# Fitting a two-helix minibinder to a UPF0122 protein

An aspartate sits in a loop at one end of this binding site, a negative charge beside a long, leucine-rich stretch of helices. It belongs to our target, UPF0122 protein D3H64_05720 from Atopobacter sp. AH10.

Target sequence: MMLEKTKTMNRLLDSYGKLLTDKQLAYMLDYYEEDFSLGEIAENYSVSRQAVYDAIKKAEQLLTHYEEVVGFLELEARKQEAIKKLRSYQEENYPKDLELATLIDALG

Starting minibinder, 68 residues: MELLKKFRKLFKLAKKLKRYIIKNIKKNEDDDDEDDDDEDEDEIEEILDDLEIVMEYAIRSIFFLQLQ

Here is the predicted structure of the unmutated complex.
């Protein structure tokens, strides 16, 4: 299992998991967070392996679509970059401006 | 509902920070008009642009969540 895909899907689940059906979310958490196999999940829920696979693939497509539209992961990356720039700027140019430092900290 | 509240808060904080920078940081340019350093002006504008990006994504996220 590729580390990058698992990391990406867990981040998407953190952002968009509440938009999935309960079944989709449960299967995705078992598969990507708990590292259960498709067979183990199928056994636990008394469904076929194919049903688990189809639900996971649909959930992956939905999570990817949500990120294409909304961009939560993109926003978080841009926010962290902006905070890093702002912190450096404040420390270099306005180290005594505590209100500025507080506002930067509140953002993130 | 918690996500919507989170993005509304993010928008308000970014807007407050932008206002602070405009009012208190760019105001230092008023002392004597010799402040024509492109380097300082570029850095402030870059920071303001970054804050606008954060605000735009927060608004887009709010809009998306309200349509769900």
């Amino acid at each position: 299992m590729m580390l990058e895909k698992t990391k990406t899907m867990n981040r998407l689940l953190d952002s968009y998991g509440k938009l999935l059906t309960d079944k989709q979310l449960a299967y995705m958490l078992d598969y990507y967070e708990e590292d259960f196999s498709l067979g183990e999940i199928a056994e636990n829920y008394s469904v076929s392996r194919q049903a688990v696979y189809d639900a996971i693939k649909k959930a992956e497509q939905l999570l990817t679509h949500y990120e294409e539209v909304v961009g939560f992961l993109e926003l978080e990356a841009r926010k962290q970059e902006a905070i890093k720039k702002l912190r450096s700027y404040q420390e270099e140019n306005y180290p005594k401006d505590l209100e500025l430092a507080t506002l930067i900290d509140a953002l993130g | 509902m918690e996500l919507l509240k989170k993005f509304r808060k993010l928008f308000k904080l970014a807007k407050k920070l932008k206002r602070y920078i405009i009012k208190n940081i760019k105001k230092n340019e008023d002392d004597d008009d010799e402040d024509d350093d492109d380097e300082d002006e570029d850095e402030i504008e870059e920071i303001l642009d970054d804050l606008e990006i954060v605000m735009e994504y927060a608004i887009r996220s709010i809009f998306f969540l309200q349509l769900q």

All structures and binding effects described here come from computer prediction, not laboratory measurement. Each step mutates the reference, meaning the best binder so far, and only an improvement replaces it.

## The ends of the interface

Step 1. With p.Glu43Asn/p.Phe64Glu in place, predicted binding is weaker than for the reference. Originally, binder Glu43 rests on target Tyr89, and binder Phe64 on target Leu19, Tyr66, Val69 and Val70. The variant cannot be placed reliably. A charge facing that greasy patch is a plausible cause, though the mutations are not separated.

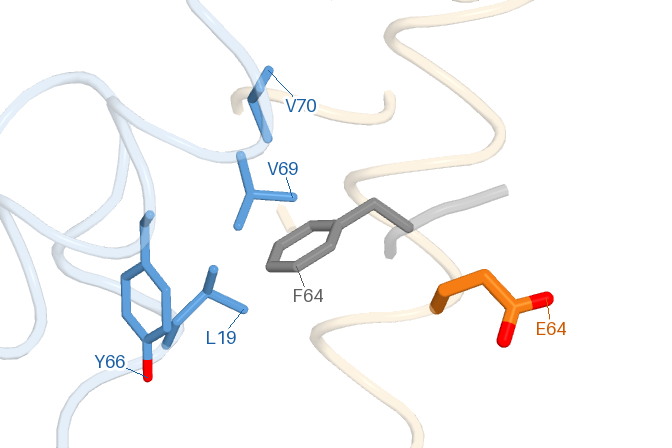
Binder p.Phe64Glu, with the old side chain gray, the new one orange, and target Leu19, Tyr66, Val69 and Val70 blue. Dashes in these pictures mark polar contacts in a single prediction; the text follows the consensus of the predictions, so the two can differ.

Step 2. The p.Tyr20Lys/p.Asp30Glu/p.Glu43Gln variant is compared with the reference, and its modelled binding is judged equivalent. Binder Lys20 replaces tyrosine's hydrogen bond to target Asp97 with salt bridges to Asp97 and Glu99. Binder Gln43 only grazes target Tyr89, and position 30 stays out of contact. Gains and losses may cancel.

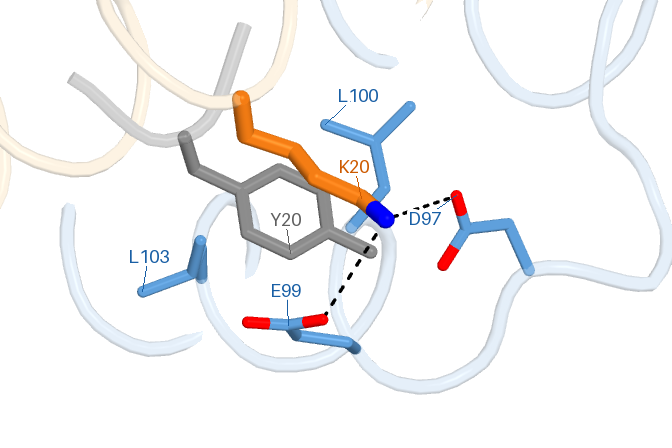
Binder p.Tyr20Lys beside target Asp97, Glu99, Leu100 and Leu103.

Step 3. The prediction is that p.Glu43Asp/p.Leu51Ile strengthens binding. Binder Asp43 lets go of target Tyr89, while binder Ile51 settles against target Leu86, which leucine only brushed. The differently branched side chain may fit better there, though either mutation could be responsible. Both are kept.

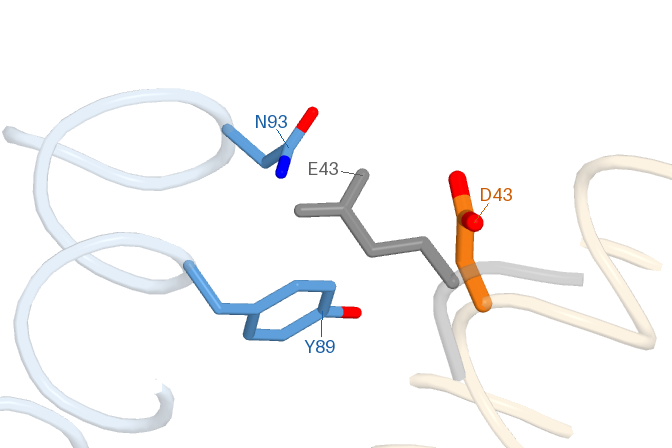
Binder p.Glu43Asp with target Tyr89 and Asn93.

## Helix 1 and the middle of helix 2

Step 4. Of the reference and p.Leu17Phe/p.Ile25Phe, the better predicted binder is the reference, by far. Its Leu17 nestles against target Leu103 and Ile104, and its Ile25 against target Tyr94 and Leu100. The variant has no dependable pose, perhaps because the rings are too bulky.

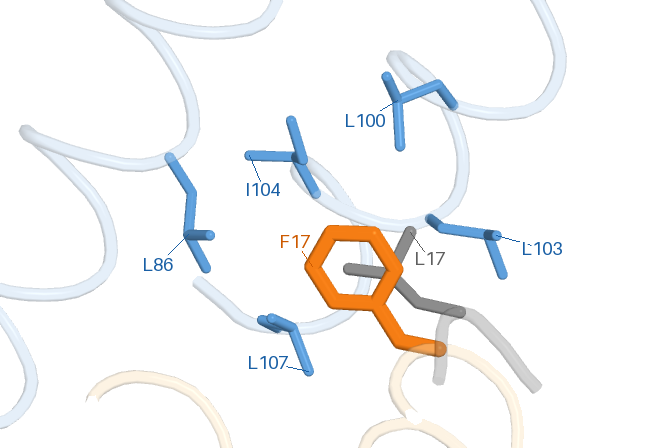
Binder p.Leu17Phe among target Leu86, Leu100, Leu103, Ile104 and Leu107.

Step 5. Variant p.Tyr20Arg/p.Glu29Asp behaves as a poorer binder in the model. Binder Arg20 forms salt bridges with target Asp97 and Glu99, but shortening binder Glu29 removes its hydrogen bond to target Tyr94, and binder Ile25 loses its packing. Those losses may outweigh the new charge pairs.

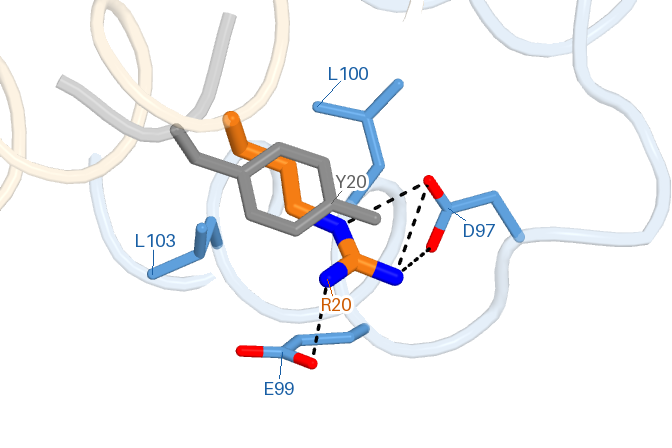
Binder p.Tyr20Arg beside target Asp97, Glu99, Leu100 and Leu103.

Step 6. With p.Leu13Thr/p.Asp50Asn in place, computed binding is stronger than for the reference. Binder Thr13 adds target Leu107 to the existing Ala106 contact, and binder Asn50 adds target Leu86 to Ala82 and Lys85. A neutral amide may suit that partly nonpolar spot better than a carboxylate. The pair shares the credit and carries forward.

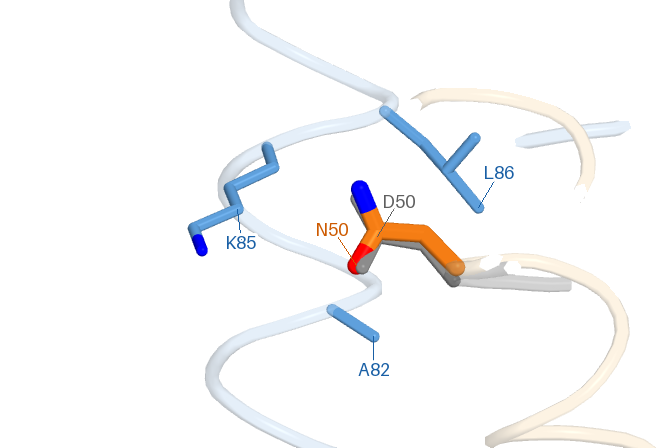
Binder p.Asp50Asn with target Ala82, Lys85 and Leu86.

Step 7. Weighed against the reference, p.Met1Ser/p.Leu3Lys/p.Tyr20Lys is predicted to bind better. Binder Lys20 again trades a hydrogen bond for salt bridges to target Asp97 and Glu99, still lying along Leu100 and Leu103. Binder positions 1 and 3 make no lasting contact before or after. All three mutations stay, but since the same lysine featured in a tie in step 2, its contacts do not fully explain the gain.

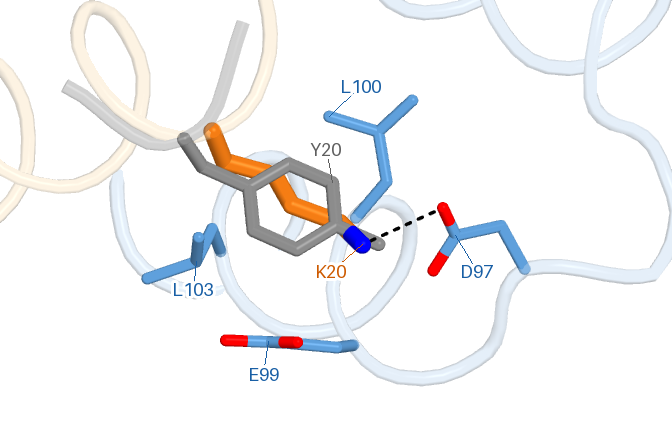
Binder p.Tyr20Lys with target Asp97, Glu99, Leu100 and Leu103.

Step 8. The expectation is that p.Leu17Phe/p.Ile53Glu greatly weakens binding. In the reference, binder Leu17 meets target Leu103 and Ile104, and binder Ile53 meets target Arg78 and Ala82. No trustworthy pose emerges for the variant. Phe17 is the common suspect with step 4, although losing a nonpolar side chain at binder position 53 may also hurt.

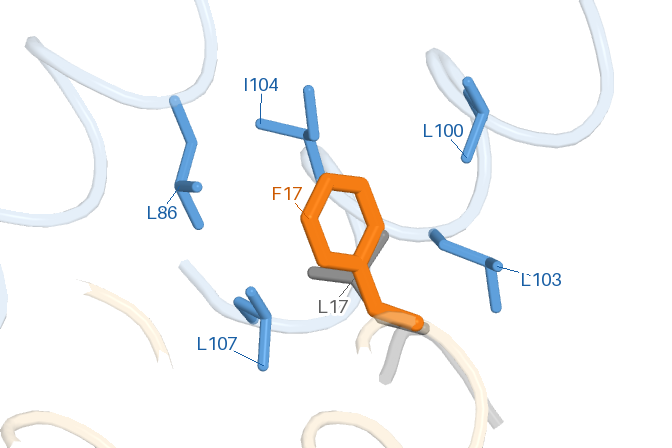
Binder p.Leu17Phe with target Leu86, Leu100, Leu103, Ile104 and Leu107.

## Around target Phe72 and Tyr94

Step 9. Between the reference and p.Glu56Gln/p.Arg60Leu/p.Ser61Leu, the reference is predicted to bind far better. Both new leucines touch target Phe72, but binder Leu60 cannot make arginine's hydrogen bond to the backbone of target Val70, and binder Gln56 nearly leaves target Leu75. Binder Ile47 also loses target Leu86. Extra hydrophobic contact apparently does not compensate.

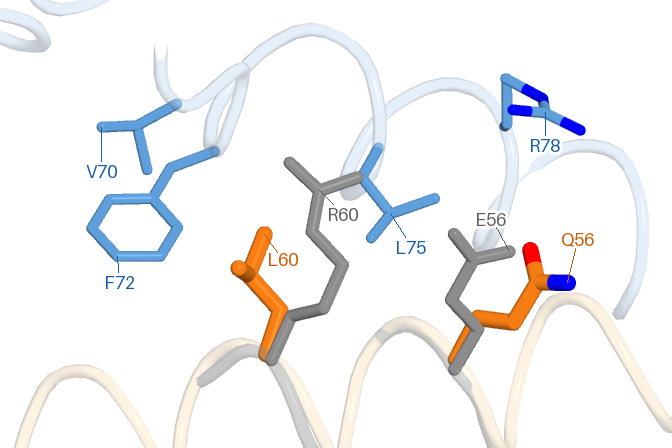
Binder p.Arg60Leu/p.Glu56Gln with target Val70, Phe72, Leu75 and Arg78.

Step 10. Variant p.Asn24Leu/p.Ile25Ala is modelled as a binder equivalent to the reference. Binder Leu24 keeps the contact with target Tyr94 but drops the hydrogen bond to Asp97. Binder Ile25 was only skimming the target by now, which may be why trimming it is tolerated.

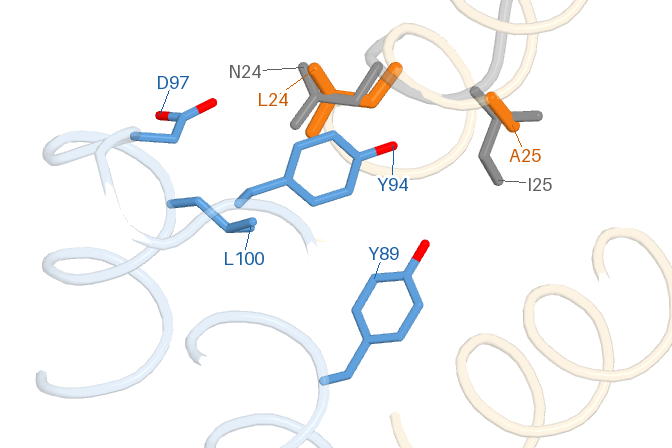
Binder p.Asn24Leu/p.Ile25Ala near target Tyr89, Tyr94, Asp97 and Leu100.

Step 11. With p.Val54Pro/p.Glu56Val/p.Gln68Phe in place, predicted binding is far weaker than for the reference. Binder Val54 had rested on target Lys79 and Leu107, and binder Glu56 on target Leu75, while binder Gln68 hardly made contact. The variant's placement is uncertain. Proline lacks the backbone hydrogen that a helix needs, so distortion of helix 2 is a reasonable suspicion.

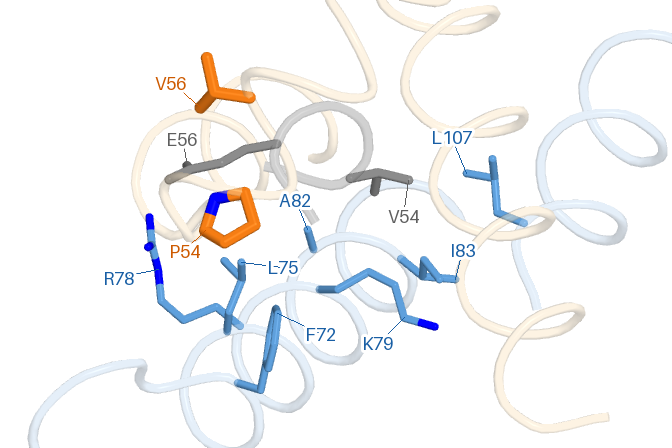
Binder p.Val54Pro/p.Glu56Val, overlaid on the reference pose, with target Leu75, Arg78, Lys79 and Leu107.

Step 12. Set against the reference, p.Lys20Leu/p.Ile25Tyr/p.Ile47Asn is judged equivalent in computed binding. Binder Leu20 gives up the salt bridges but still covers target Glu99, Leu100 and Leu103, suggesting that packing matters here alongside charge. Binder Asn47 retains target Leu86 and Tyr89, and binder Tyr25 finds no steady partner.

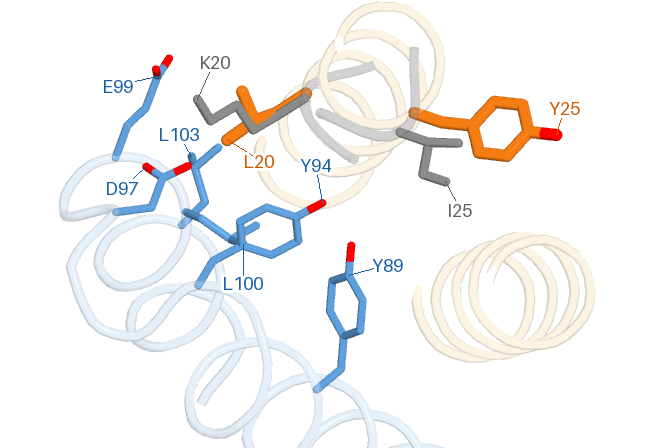
Binder p.Lys20Leu/p.Ile25Tyr near target Tyr94, Asp97, Glu99, Leu100 and Leu103.

Step 13. The model's forecast is that p.Phe7Ala/p.Lys9Gln/p.Phe64Leu strengthens binding. Binder Leu64 keeps target Tyr16 and Phe72 and exchanges Leu19 for Val70, while binder Tyr57 gains target Phe72. Binder positions 7 and 9 have no stable contact either way. A smaller hydrophobic residue may let helix 2 seat better, though its effect is not isolated. All three join the reference.

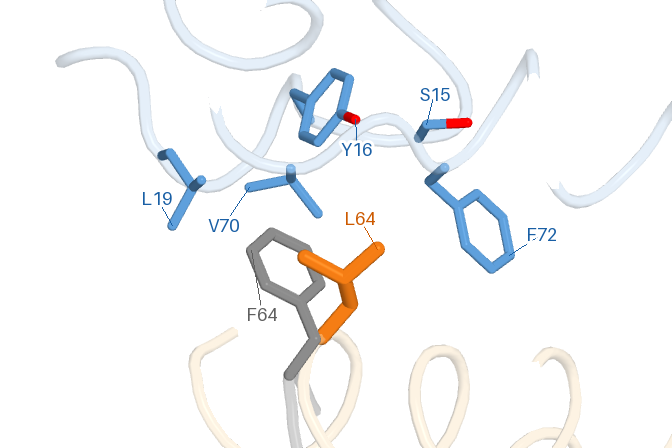
Binder p.Phe64Leu among target Ser15, Tyr16, Leu19, Val70 and Phe72.

## Along the face of helix 2

Step 14. Of the reference and p.Ile47Phe/p.Ile53Tyr, the reference is much the better predicted binder. Binder Phe47 still reaches target Leu86 and Tyr89, but binder Tyr53 makes only glancing contact where isoleucine sat against target Arg78, Lys79 and Ala82. Several helix 1 contacts also vanish, so the larger rings may shift the whole binder.

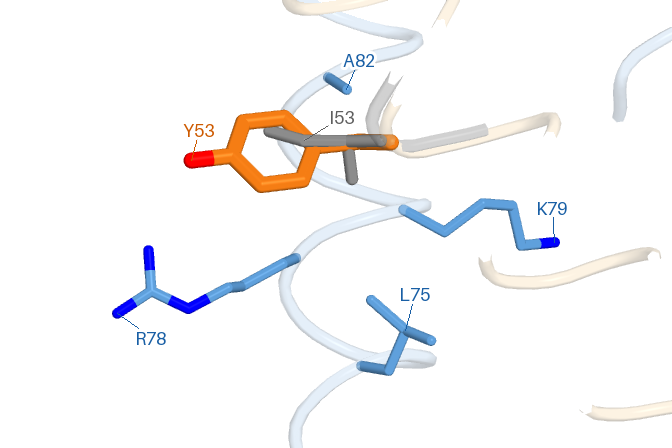
Binder p.Ile53Tyr with target Leu75, Arg78, Lys79 and Ala82.

Step 15. Variant p.Ile21Val/p.Asp38Glu/p.Arg60Val behaves like the reference in the prediction. Binder Val21 loosens from target Tyr89 and Leu100, and binder position 38 remains unengaged. Binder Val60 keeps target Phe72 and Leu75 without the hydrogen bond to Val70, so losing that bond probably does not explain step 9 by itself.

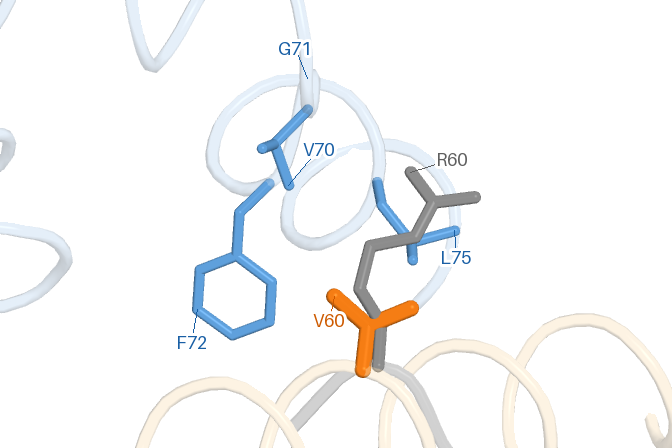
Binder p.Arg60Val with target Val70, Gly71, Phe72 and Leu75.

Step 16. With p.Ile21Val/p.Val54Glu in place, modelled binding is far weaker than for the reference. Binder Val21 loosens as before but was tolerated in step 15, which points toward Glu54. That residue gains a salt bridge to target Lys79 while still pressing on target Leu107. Burying a charge beside leucine probably costs more than the bridge returns.

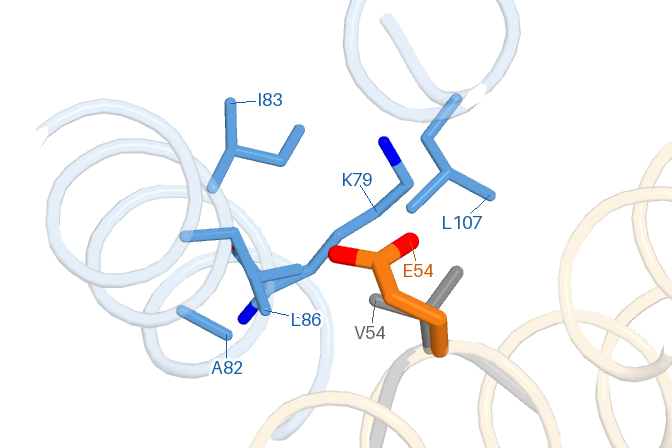
Binder p.Val54Glu among target Lys79, Ala82, Ile83, Leu86 and Leu107.

## The whole interface

The best design comes from step 13 and also carries the mutations of steps 3, 6 and 7. It is predicted to bind far better than the start, with a confidently modelled interface.

Final sequence: SEKLKKARQLFKTAKKLKRKIIKNIKKNEDDDDEDDDDEDEDDIEEILDNIEIVMEYAIRSIFLLQLQ

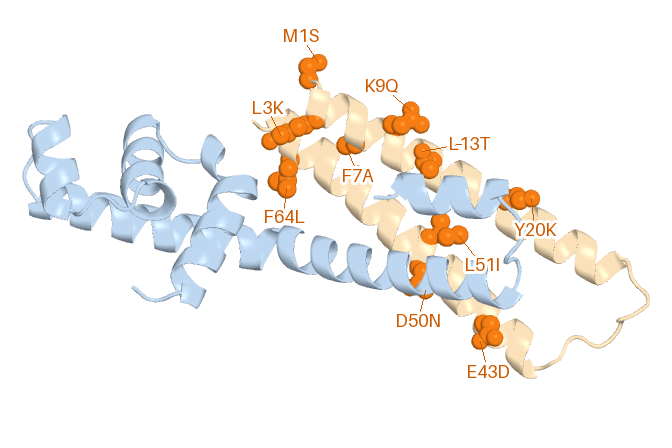
The final complex, with the target pale blue, the binder pale orange, and side chains that differ from the start as orange spheres.

The predictions favor a compact aliphatic core. Binder Leu17 sits among target Leu86, Leu103, Ile104 and Leu107, and binder Ile51 also meets target Leu86. Binder Ile53 and Val54 together cover target Arg78, Lys79, Ala82 and Leu107. Small, neutral polar residues, the binder's Thr13 and Asn50, suit the borders of this core.

Near target Asp97 and Glu99, the favored design has Lys20, which offers both charge pairing and packing, although a variant with leucine there ties. At the opposite end, binder Tyr57, Arg60 and Leu64 gather around target Phe72, and the predictions lean toward a hydrophobic residue at position 64.

What they disfavor, with the caution that these mutations always had company, is aromatic bulk at binder positions 17 and 53, glutamate at 53, 54 or 64, proline within helix 2, and paired leucines at 60 and 61. A new salt bridge alone is no assurance of better predicted binding.